# Mutational analysis of a nanobody designed against a bacterial DUF2007 protein

The target is a bacterial DUF2007 domain-containing protein, possibly represented here by a single domain. The site combines a strand, two loop regions and charged residues on neighbouring helices. The binder is a 115-residue nanobody.

Target sequence: MVLNMKSITLNIQPTVEAIRDQSILEKNGIRAVVIPHYKAPSFYVGDNQISELLVMDHQEQEAREILGLPDEPPEFTG

Starting nanobody sequence: QVQLVESGGGLVQAGGSLRLSCAASGFTRRILLMYWYRQAPGKEREWVAAIFSSGGRTEYADSVKGRFTISRDNAKNTVYLQMNSLKPEDTAVYYCYVPQGGEYWGQGTQVTVSA

Computed backbone of the complex, before any changes:
Amino acid sequence: MVLNMKSITLNIQPTVEAIRDQSILEKNGIRAVVIPHYKAPSFYVGDNQISELLVMDHQEQEAREILGLPDEPPEFTG
Amino acid sequence: QVQLVESGGGLVQAGGSLRLSCAASGFTRRILLMYWYRQAPGKEREWVAAIFSSGGRTEYADSVKGRFTISRDNAKNTVYLQMNSLKPEDTAVYYCYVPQGGEYWGQGTQVTVSA
Repeated sequence: MVLNMKSITLNIQPTVEAIRDQSILEKNGIRAVVIPHYKAPSFYVGDNQISELLVMDHQEQEAREILGLPDEPPEFTG
Repeated sequence: QVQLVESGGGLVQAGGSLRLSCAASGFTRRILLMYWYRQAPGKEREWVAAIFSSGGRTEYADSVKGRFTISRDNAKNTVYLQMNSLKPEDTAVYYCYVPQGGEYWGQGTQVTVSA
């Protein structure tokens, strides 16, 4: 039986920066995955390839603390 | 329901300025990346600008660099495009786009720049 594991996207950013953050997380014992951001229509953003940085949902808070990322704000509403 | 609503388009003379807004609602997490695109009649939709959530980082197409500024106001869930020194070739429908939780496009706002 496989545990039901979910990942979340911590950030969407230039690929070089995503790889840097992945390395920082892995040095701190957090597995992170960098995947290309294919949902941008077929183009780079300027000269930069864009990637998503993913971690497991149960490690989100720790990963945000390590990277200095802001906490999630209250849900956006109209 | 996720919704993106553009506003601020209109008719302006060449050399003039407009500020577009994109109001976002229904997203359950922080918007990490937002784009402006535009489409002139008979042309493919083209990228104009992008703003990332971190550091206020912004990127621009060469054709608008130095004239357009993308910004965001997180308190209002709104992203802006300040367009200065407008040219007739900037005439297009402008769309905001958020590729998060899906591919979400606004319905667009028309910008017309007269000579």

All structures and binding outcomes below come from computational prediction, not measurement. Residues are numbered sequentially along each chain, without an antibody numbering scheme. Mutated residues belong to the binder, and their contact partners to the target. Each trial is built on and compared with the baseline, the best design up to that point.

## 1. R29H and R57F

In CDR1, Arg29 forms salt bridges with target Glu60 and Glu72 while lying near Arg64. In CDR2, Arg57 rests on Pro14 and pairs with Glu17. When R29H and R57F are introduced, the predicted complex is much weaker. No reliable pose emerges, possibly because both sets of charge pairs disappear together. The baseline stands.

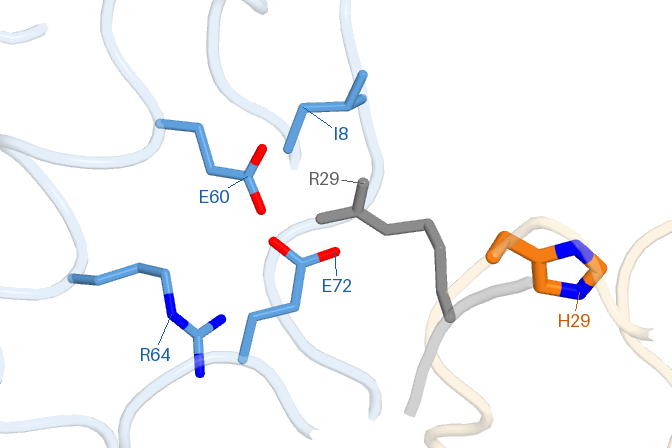
R29H near target Ile8, Glu60, Arg64 and Glu72, with the old side chain gray, the new one orange and target residues blue. These views use one predicted model apiece and draw its polar contacts as dashes; a bond that most other predictions lack is treated as absent in the text.

## 2. L33F and Y97G

Leu33 (CDR1) contacts target Ile12, while Tyr97 (CDR3) touches Pro41 and hydrogen-bonds to the Lys39 backbone. The L33F/Y97G variant is predicted to bind less strongly than the baseline and is dropped. Its placement is uncertain; phenylalanine may crowd the strand, or glycine may leave a gap.

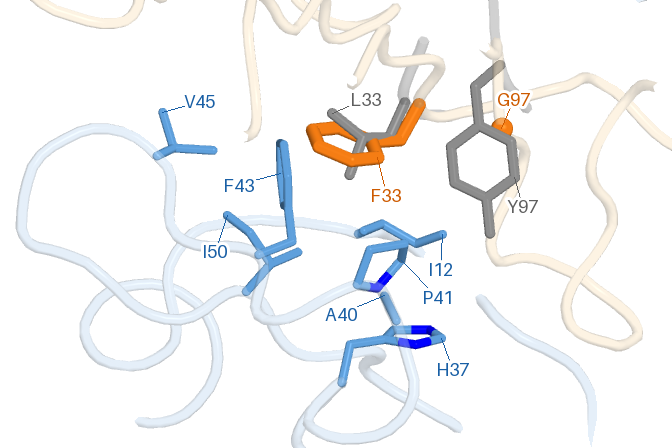
L33F and Y97G with target residues including Ile12, His37 and Pro41.

## 3. S53Y and P99V

Ser53 (CDR2) has no steady partner, and Pro99 (CDR3) lies against target His37 and Lys39. S53Y with P99V is a predicted gain for binding and becomes the baseline. Tyr53 reaches Pro70 and Val99 retains proline's partners, although binder Tyr97 loses its hydrogen bond to Lys39. The added ring-on-proline packing plausibly helps, but neither mutation is tested alone.

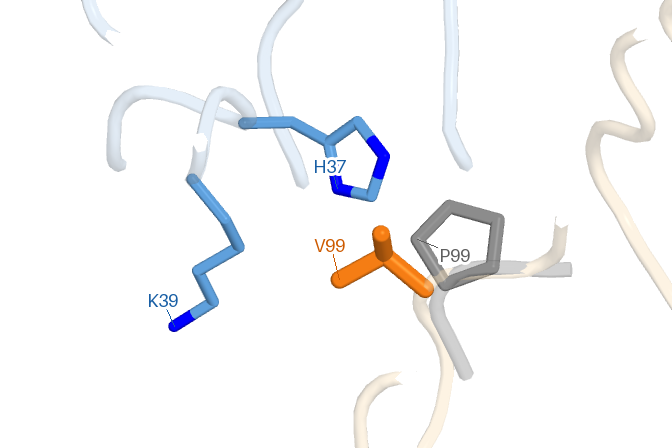
P99V beside target His37 and Lys39.

## 4. T28E and F52H

Thr28 (CDR1) only grazes target Phe76, whereas Phe52 (CDR2) sits among Gln13, Pro14, Val45 and Ile50. With T28E and F52H, the modelled complex is much weaker, and the pair is discarded. The binder cannot be placed with confidence. Added negative charge near an acidic target loop, or reduced nonpolar packing in this setting, could be responsible.

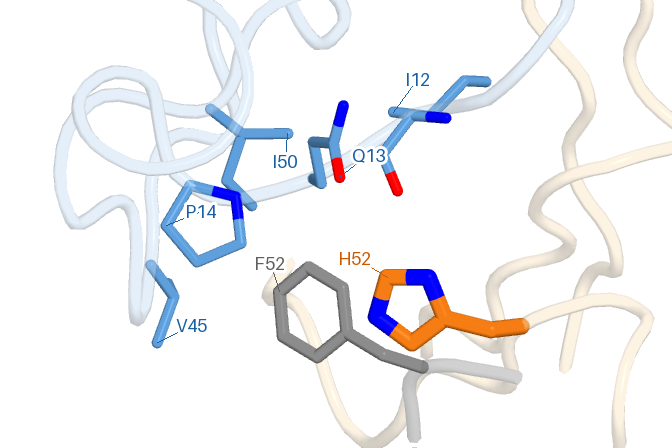
F52H with target Ile12, Gln13, Pro14, Val45 and Ile50.

## 5. Y35V and F52E

In the baseline, Tyr35 (CDR1) hydrogen-bonds to target His37 and touches Val45, which Phe52 also contacts. Predicted binding for the Y35V/F52E variant falls far below the baseline, which is retained. No dependable pose results. Two rings are removed, and glutamate would probably be costly to bury in a largely nonpolar patch.

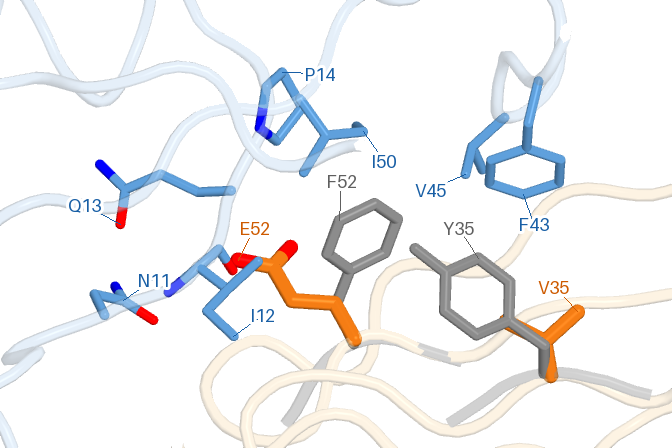
F52E and Y35V, overlaid on the earlier design's pose, near target Ile12, Pro14, Val45 and Ile50.

## 6. Y35G and E59Y

Glu59 (CDR2) touches target Val45 and hydrogen-bonds to Asn48; Tyr35 contacts His37 and Val45. Y35G with E59Y amounts to a large predicted loss and is not kept. Gly35 has no stable contact, and Tyr59 keeps only the Val45 packing. Binder Leu33 and Ala50 gain target Phe43, and binder Glu103 gains Lys39, apparently too little to replace a ring and two hydrogen bonds.

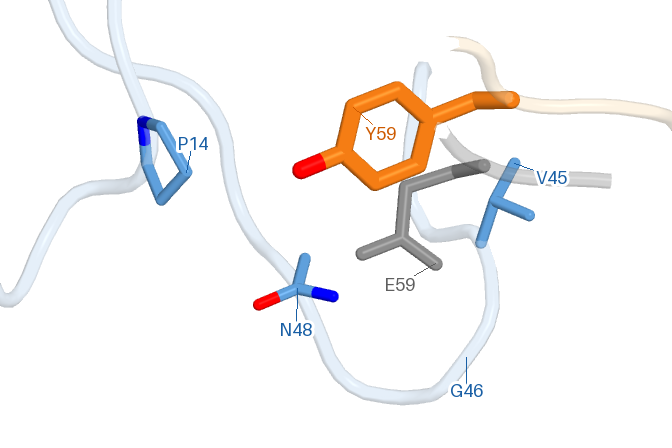
E59Y with target Pro14, Val45, Gly46 and Asn48.

## 7. T28L and F52Y

Thr28 skims target Phe76, and Phe52 contacts Gln13, Pro14, Val45 and Ile50. Introducing T28L and F52Y weakens the predicted complex, so the baseline holds. Leu28 merely brushes Glu75 and Phe76, while Tyr52 keeps three partners but loses Val45. The extra hydroxyl may displace the ring, with little compensation from leucine.

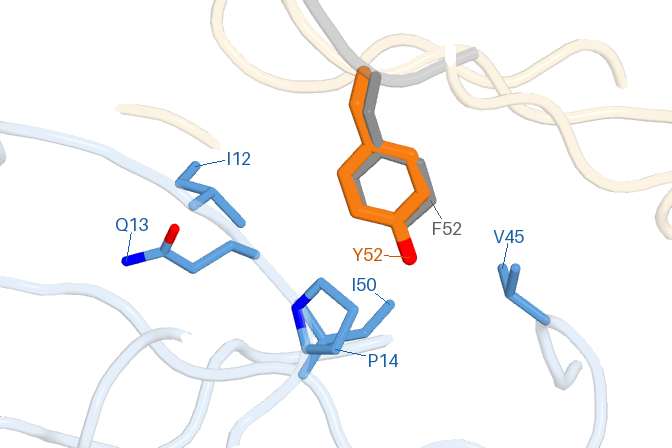
F52Y with target Ile12, Gln13, Pro14, Val45 and Ile50.

## 8. L32S and R57I

Leu32 (CDR1) lies on target Asn11 and Ile12, and Arg57 engages Pro14 and Glu17. The L32S/R57I variant is computed to bind far less strongly than the baseline and is set aside. Its pose is unresolved. Serine would cover less of the strand, and isoleucine cannot form the salt bridge.

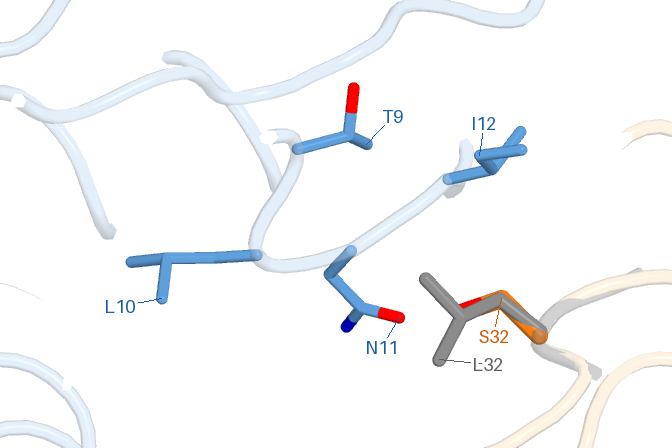
L32S beside target Thr9, Leu10, Asn11 and Ile12.

## 9. F52H and S54H

Phe52 occupies the target patch around Pro14 and Ile50, and Ser54 (CDR2) hydrogen-bonds to Asn11. F52H with S54H registers as a predicted gain, and both enter the baseline. The pose shifts: His52 hydrogen-bonds to the Ile12 backbone, and His54 packs against Asn11, Leu69 and Pro70. Binder Tyr35 gains target Pro41 and Tyr44, and framework Trp47 gains Pro41. Since F52H also appears in trial 4, its value seems to depend on the accompanying mutation and the resulting pose.

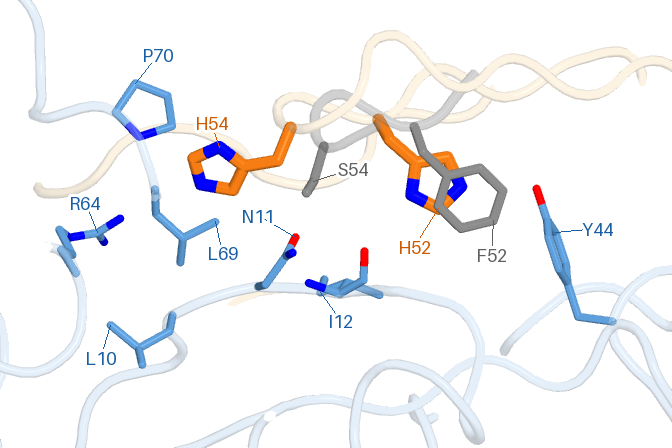
F52H and S54H with target residues including Asn11, Ile12, Leu69 and Pro70.

## 10. H54T and V99Q

His54 spans target Asn11, Leu69 and Pro70, while Val99 now contacts His37 and Tyr38. When H54T and V99Q are introduced, the predicted complex is much weaker; neither is kept. In a shifted pose, Gln99 hydrogen-bonds to target Pro36 (backbone), His37 and Glu52, but Thr54 has no steady partner. Binder Leu32 loses Thr9, and binder Tyr35 trades Tyr44 for Ala40. The new polar contacts seem not to repay the lost packing.

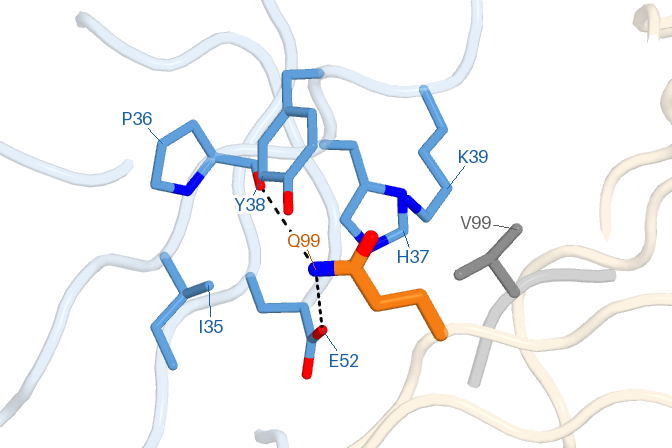
V99Q with target residues including Pro36, His37, Tyr38 and Glu52.

## 11. H54T and V99R

His54 again starts against target Asn11, Leu69 and Pro70, and Val99 against His37 and Tyr38. Predicted binding of the H54T/V99R variant is far weaker than that of the baseline, which remains. The binder moves, leaving Thr54 unengaged and Arg99 touching only His37. Binder Tyr35 and Trp47 lose Pro41, and Tyr35 also loses Tyr44. H54T, shared with trial 10, is a likely cause, although both trials also remove Val99.

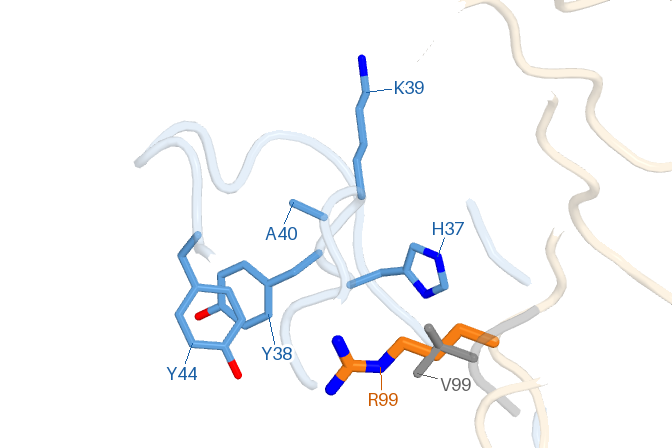
V99R with target His37, Tyr38, Lys39, Ala40 and Tyr44.

## 12. L33F and Y35L

Leu33 touches target Ile12, and Tyr35 rests against Pro41 and Tyr44. L33F with Y35L is a large loss for predicted binding and is rejected. No convincing pose is found. Moving aromatic bulk from position 35 to 33 may crowd the strand while uncovering the loop.

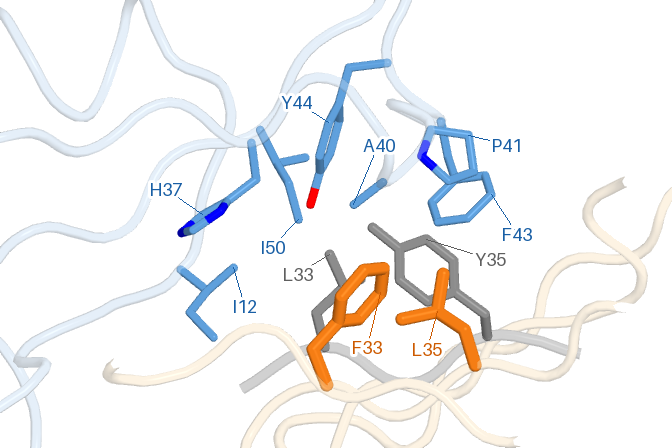
L33F and Y35L with target residues including Ile12, Pro41 and Tyr44.

## 13. L32N and Y35F

Leu32 now runs along target Thr9 through Ile12, and Tyr35 contacts Pro41 and Tyr44. With L32N and Y35F, the modelled complex is much weaker, leaving the baseline unchanged. The pose is indeterminate. Polar asparagine on the strand is the more drastic substitution, but the missing tyrosine hydroxyl may also matter.

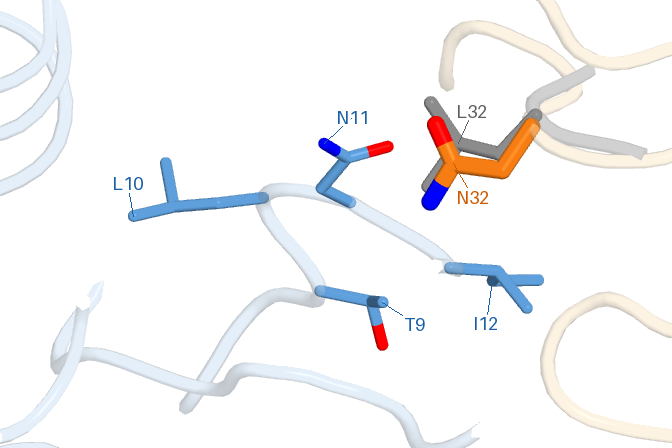
L32N, overlaid on the earlier design's pose, beside target Thr9 through Ile12.

## 14. R57F and E103D

Arg57 contacts target Pro14 and Glu17, while Glu103 (CDR3) touches Lys39. The R57F/E103D variant is expected to bind far less strongly than the baseline and is not retained. It has no trustworthy pose. Aspartate preserves charge, so suspicion falls mainly on the lost Glu17 salt bridge, as in trials 1 and 8.

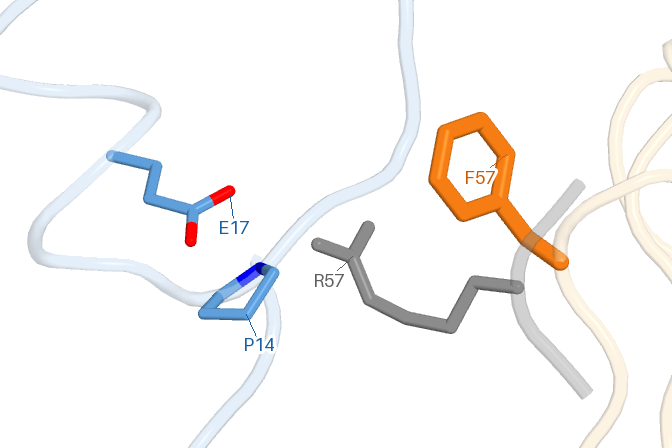
R57F beside target Pro14 and Glu17.

## 15. L32A and E59M

Leu32 covers target Thr9 through Ile12; Glu59 now lies against Phe43 and Tyr44, hydrogen-bonding to the latter. L32A with E59M represents a large predicted loss and is abandoned. No pose is well supported. Alanine probably leaves the strand exposed, and methionine is a poor substitute for glutamate as a hydrogen-bond acceptor.

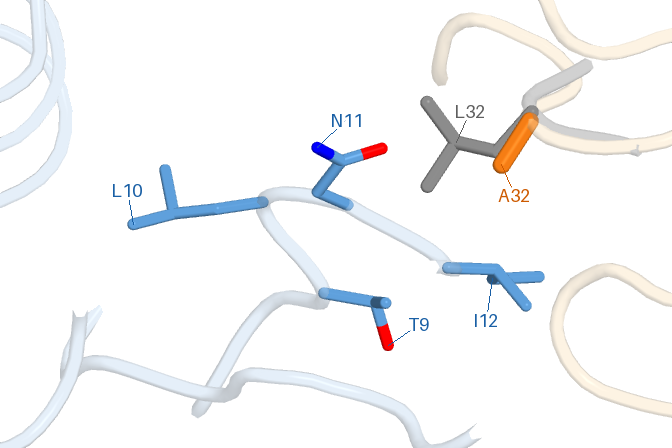
L32A, overlaid on the earlier design's pose, beside target Thr9 through Ile12.

## 16. L32I and H54Y

Leu32 lies along target Thr9 through Ile12, and His54 against Asn11, Leu69 and Pro70. When L32I and H54Y are introduced, the predicted complex is much weaker, and the baseline stays. Both new residues keep these partners, and Tyr54 adds a hydrogen bond to Arg64. Elsewhere, binder Tyr35 and Trp47 lose Tyr44, while Leu33 gains Phe43 and His52 bonds to Asn11. These contacts do not readily explain so large a drop; isoleucine's branching may subtly disturb the fit.

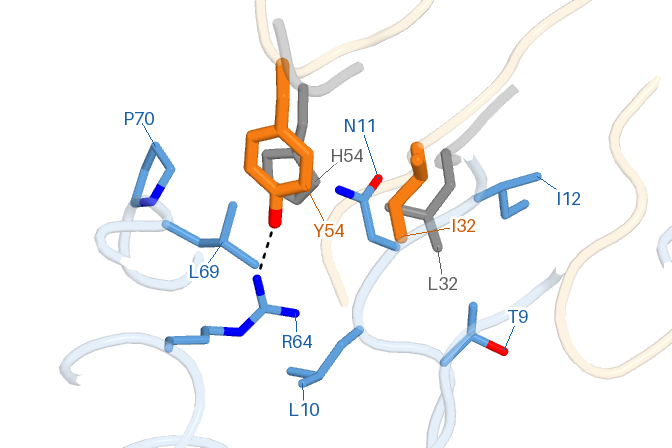
H54Y and L32I with target residues including Asn11, Ile12, Arg64 and Pro70.

## 17. R29Y and H54Y

Arg29 touches target Ile8 and pairs with Glu60, close to the like-charged Arg64. His54 contacts Asn11, Leu69 and Pro70. The R29Y/H54Y variant is predicted to bind more strongly than the baseline and replaces it. Tyr29 packs against Ile8 and Glu60 and hydrogen-bonds to Glu60, plausibly avoiding repulsion from Arg64. Tyr54 adds Pro73 and a hydrogen bond to the Pro70 backbone. Binder Arg30 and Ile51 gain Arg64 and Phe76, respectively, and Tyr53 bonds to the Asp71 backbone. The contrast with trial 16 suggests a cost of L32I, a benefit of R29Y, or both.

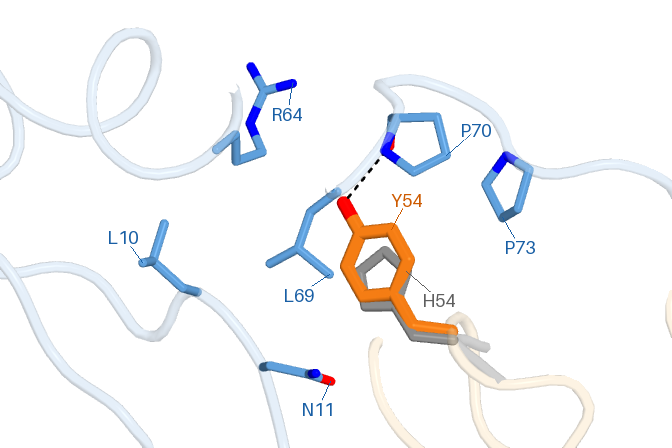
H54Y with target residues including Asn11, Leu69, Pro70 and Pro73.

## 18. L33M and E59D

Leu33 contacts target Ile12, and Glu59 engages Phe43 and Tyr44. L33M with E59D is a large predicted loss for binding and is not carried forward. The binder cannot be reliably positioned. Although both changes are conservative, aspartate may fall short of Tyr44, and flexible methionine may fit less snugly.

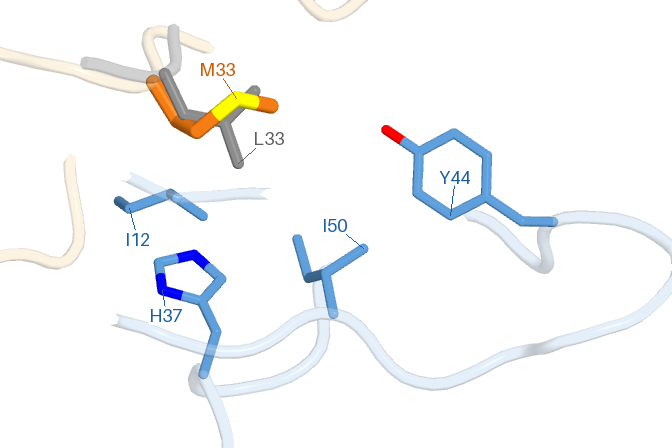
L33M with target Ile12, His37, Tyr44 and Ile50.

## 19. Y29S and Y54T

Tyr29 contacts target Ile8 and Glu60, while Tyr54 spans Asn11, Leu69, Pro70 and Pro73. With Y29S and Y54T, the computed complex is much weaker, so both tyrosines stay. No credible pose remains. The smaller residues retain hydroxyl groups but probably lack the reach and packing surface of the rings.

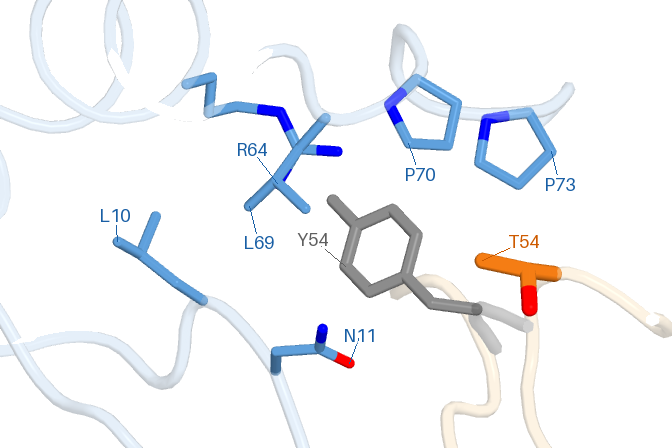
Y54T with target residues including Asn11, Leu69, Pro70 and Pro73.

## Final design and preferences of the target

The best design is that of trial 17, carrying R29Y, F52H, S53Y, S54Y and P99V relative to the start. Its predicted binding is far better than the starting nanobody's, and its modelled interface is moderately confident.

Final nanobody sequence: QVQLVESGGGLVQAGGSLRLSCAASGFTYRILLMYWYRQAPGKEREWVAAIHYYGGRTEYADSVKGRFTISRDNAKNTVYLQMNSLKPEDTAVYYCYVVQGGEYWGQGTQVTVSA

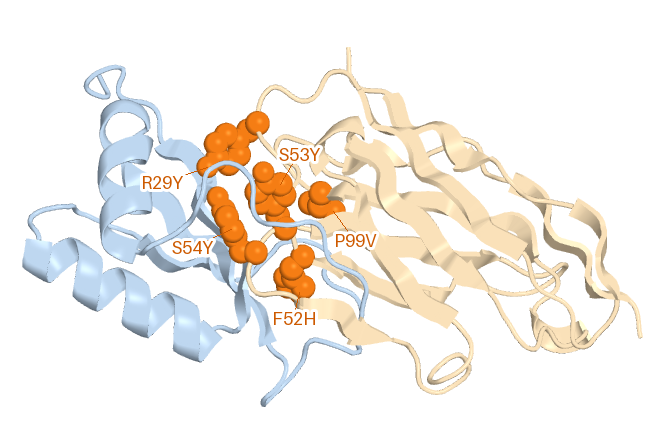
The final complex, with the target pale blue, the binder pale orange and side chains that differ from the start as orange spheres.

Because mutations are tested in pairs, preferences at single positions remain inferences. The predictions favor tyrosines at binder positions 53 and 54, where rings pack against the target's Leu69–Pro73 loop and hydroxyls can reach its backbone. They also favor tyrosine at 29, against target Ile8 and Glu60. Along the target strand, binder Leu32 and Leu33 provide nonpolar cover, and His52, alongside a ring at 54, bonds to the Ile12 backbone.

The target's His37–Tyr44 loop is held by binder Tyr35, Tyr37, Trp47 and the compact Val99, with Glu59 hydrogen-bonding to Tyr44. Binder Arg57 supplies the positive charge for target Glu17, and framework residues 70–73 lie along the target's C-terminal tail.

The predictions disfavor threonine at binder position 54, long polar side chains at 99, glutamate at 52 and uncharged replacements for Arg57. Every variant that alters Leu32, Leu33, Tyr35 or Glu59 is also predicted to bind more weakly, even when the substitution is conservative.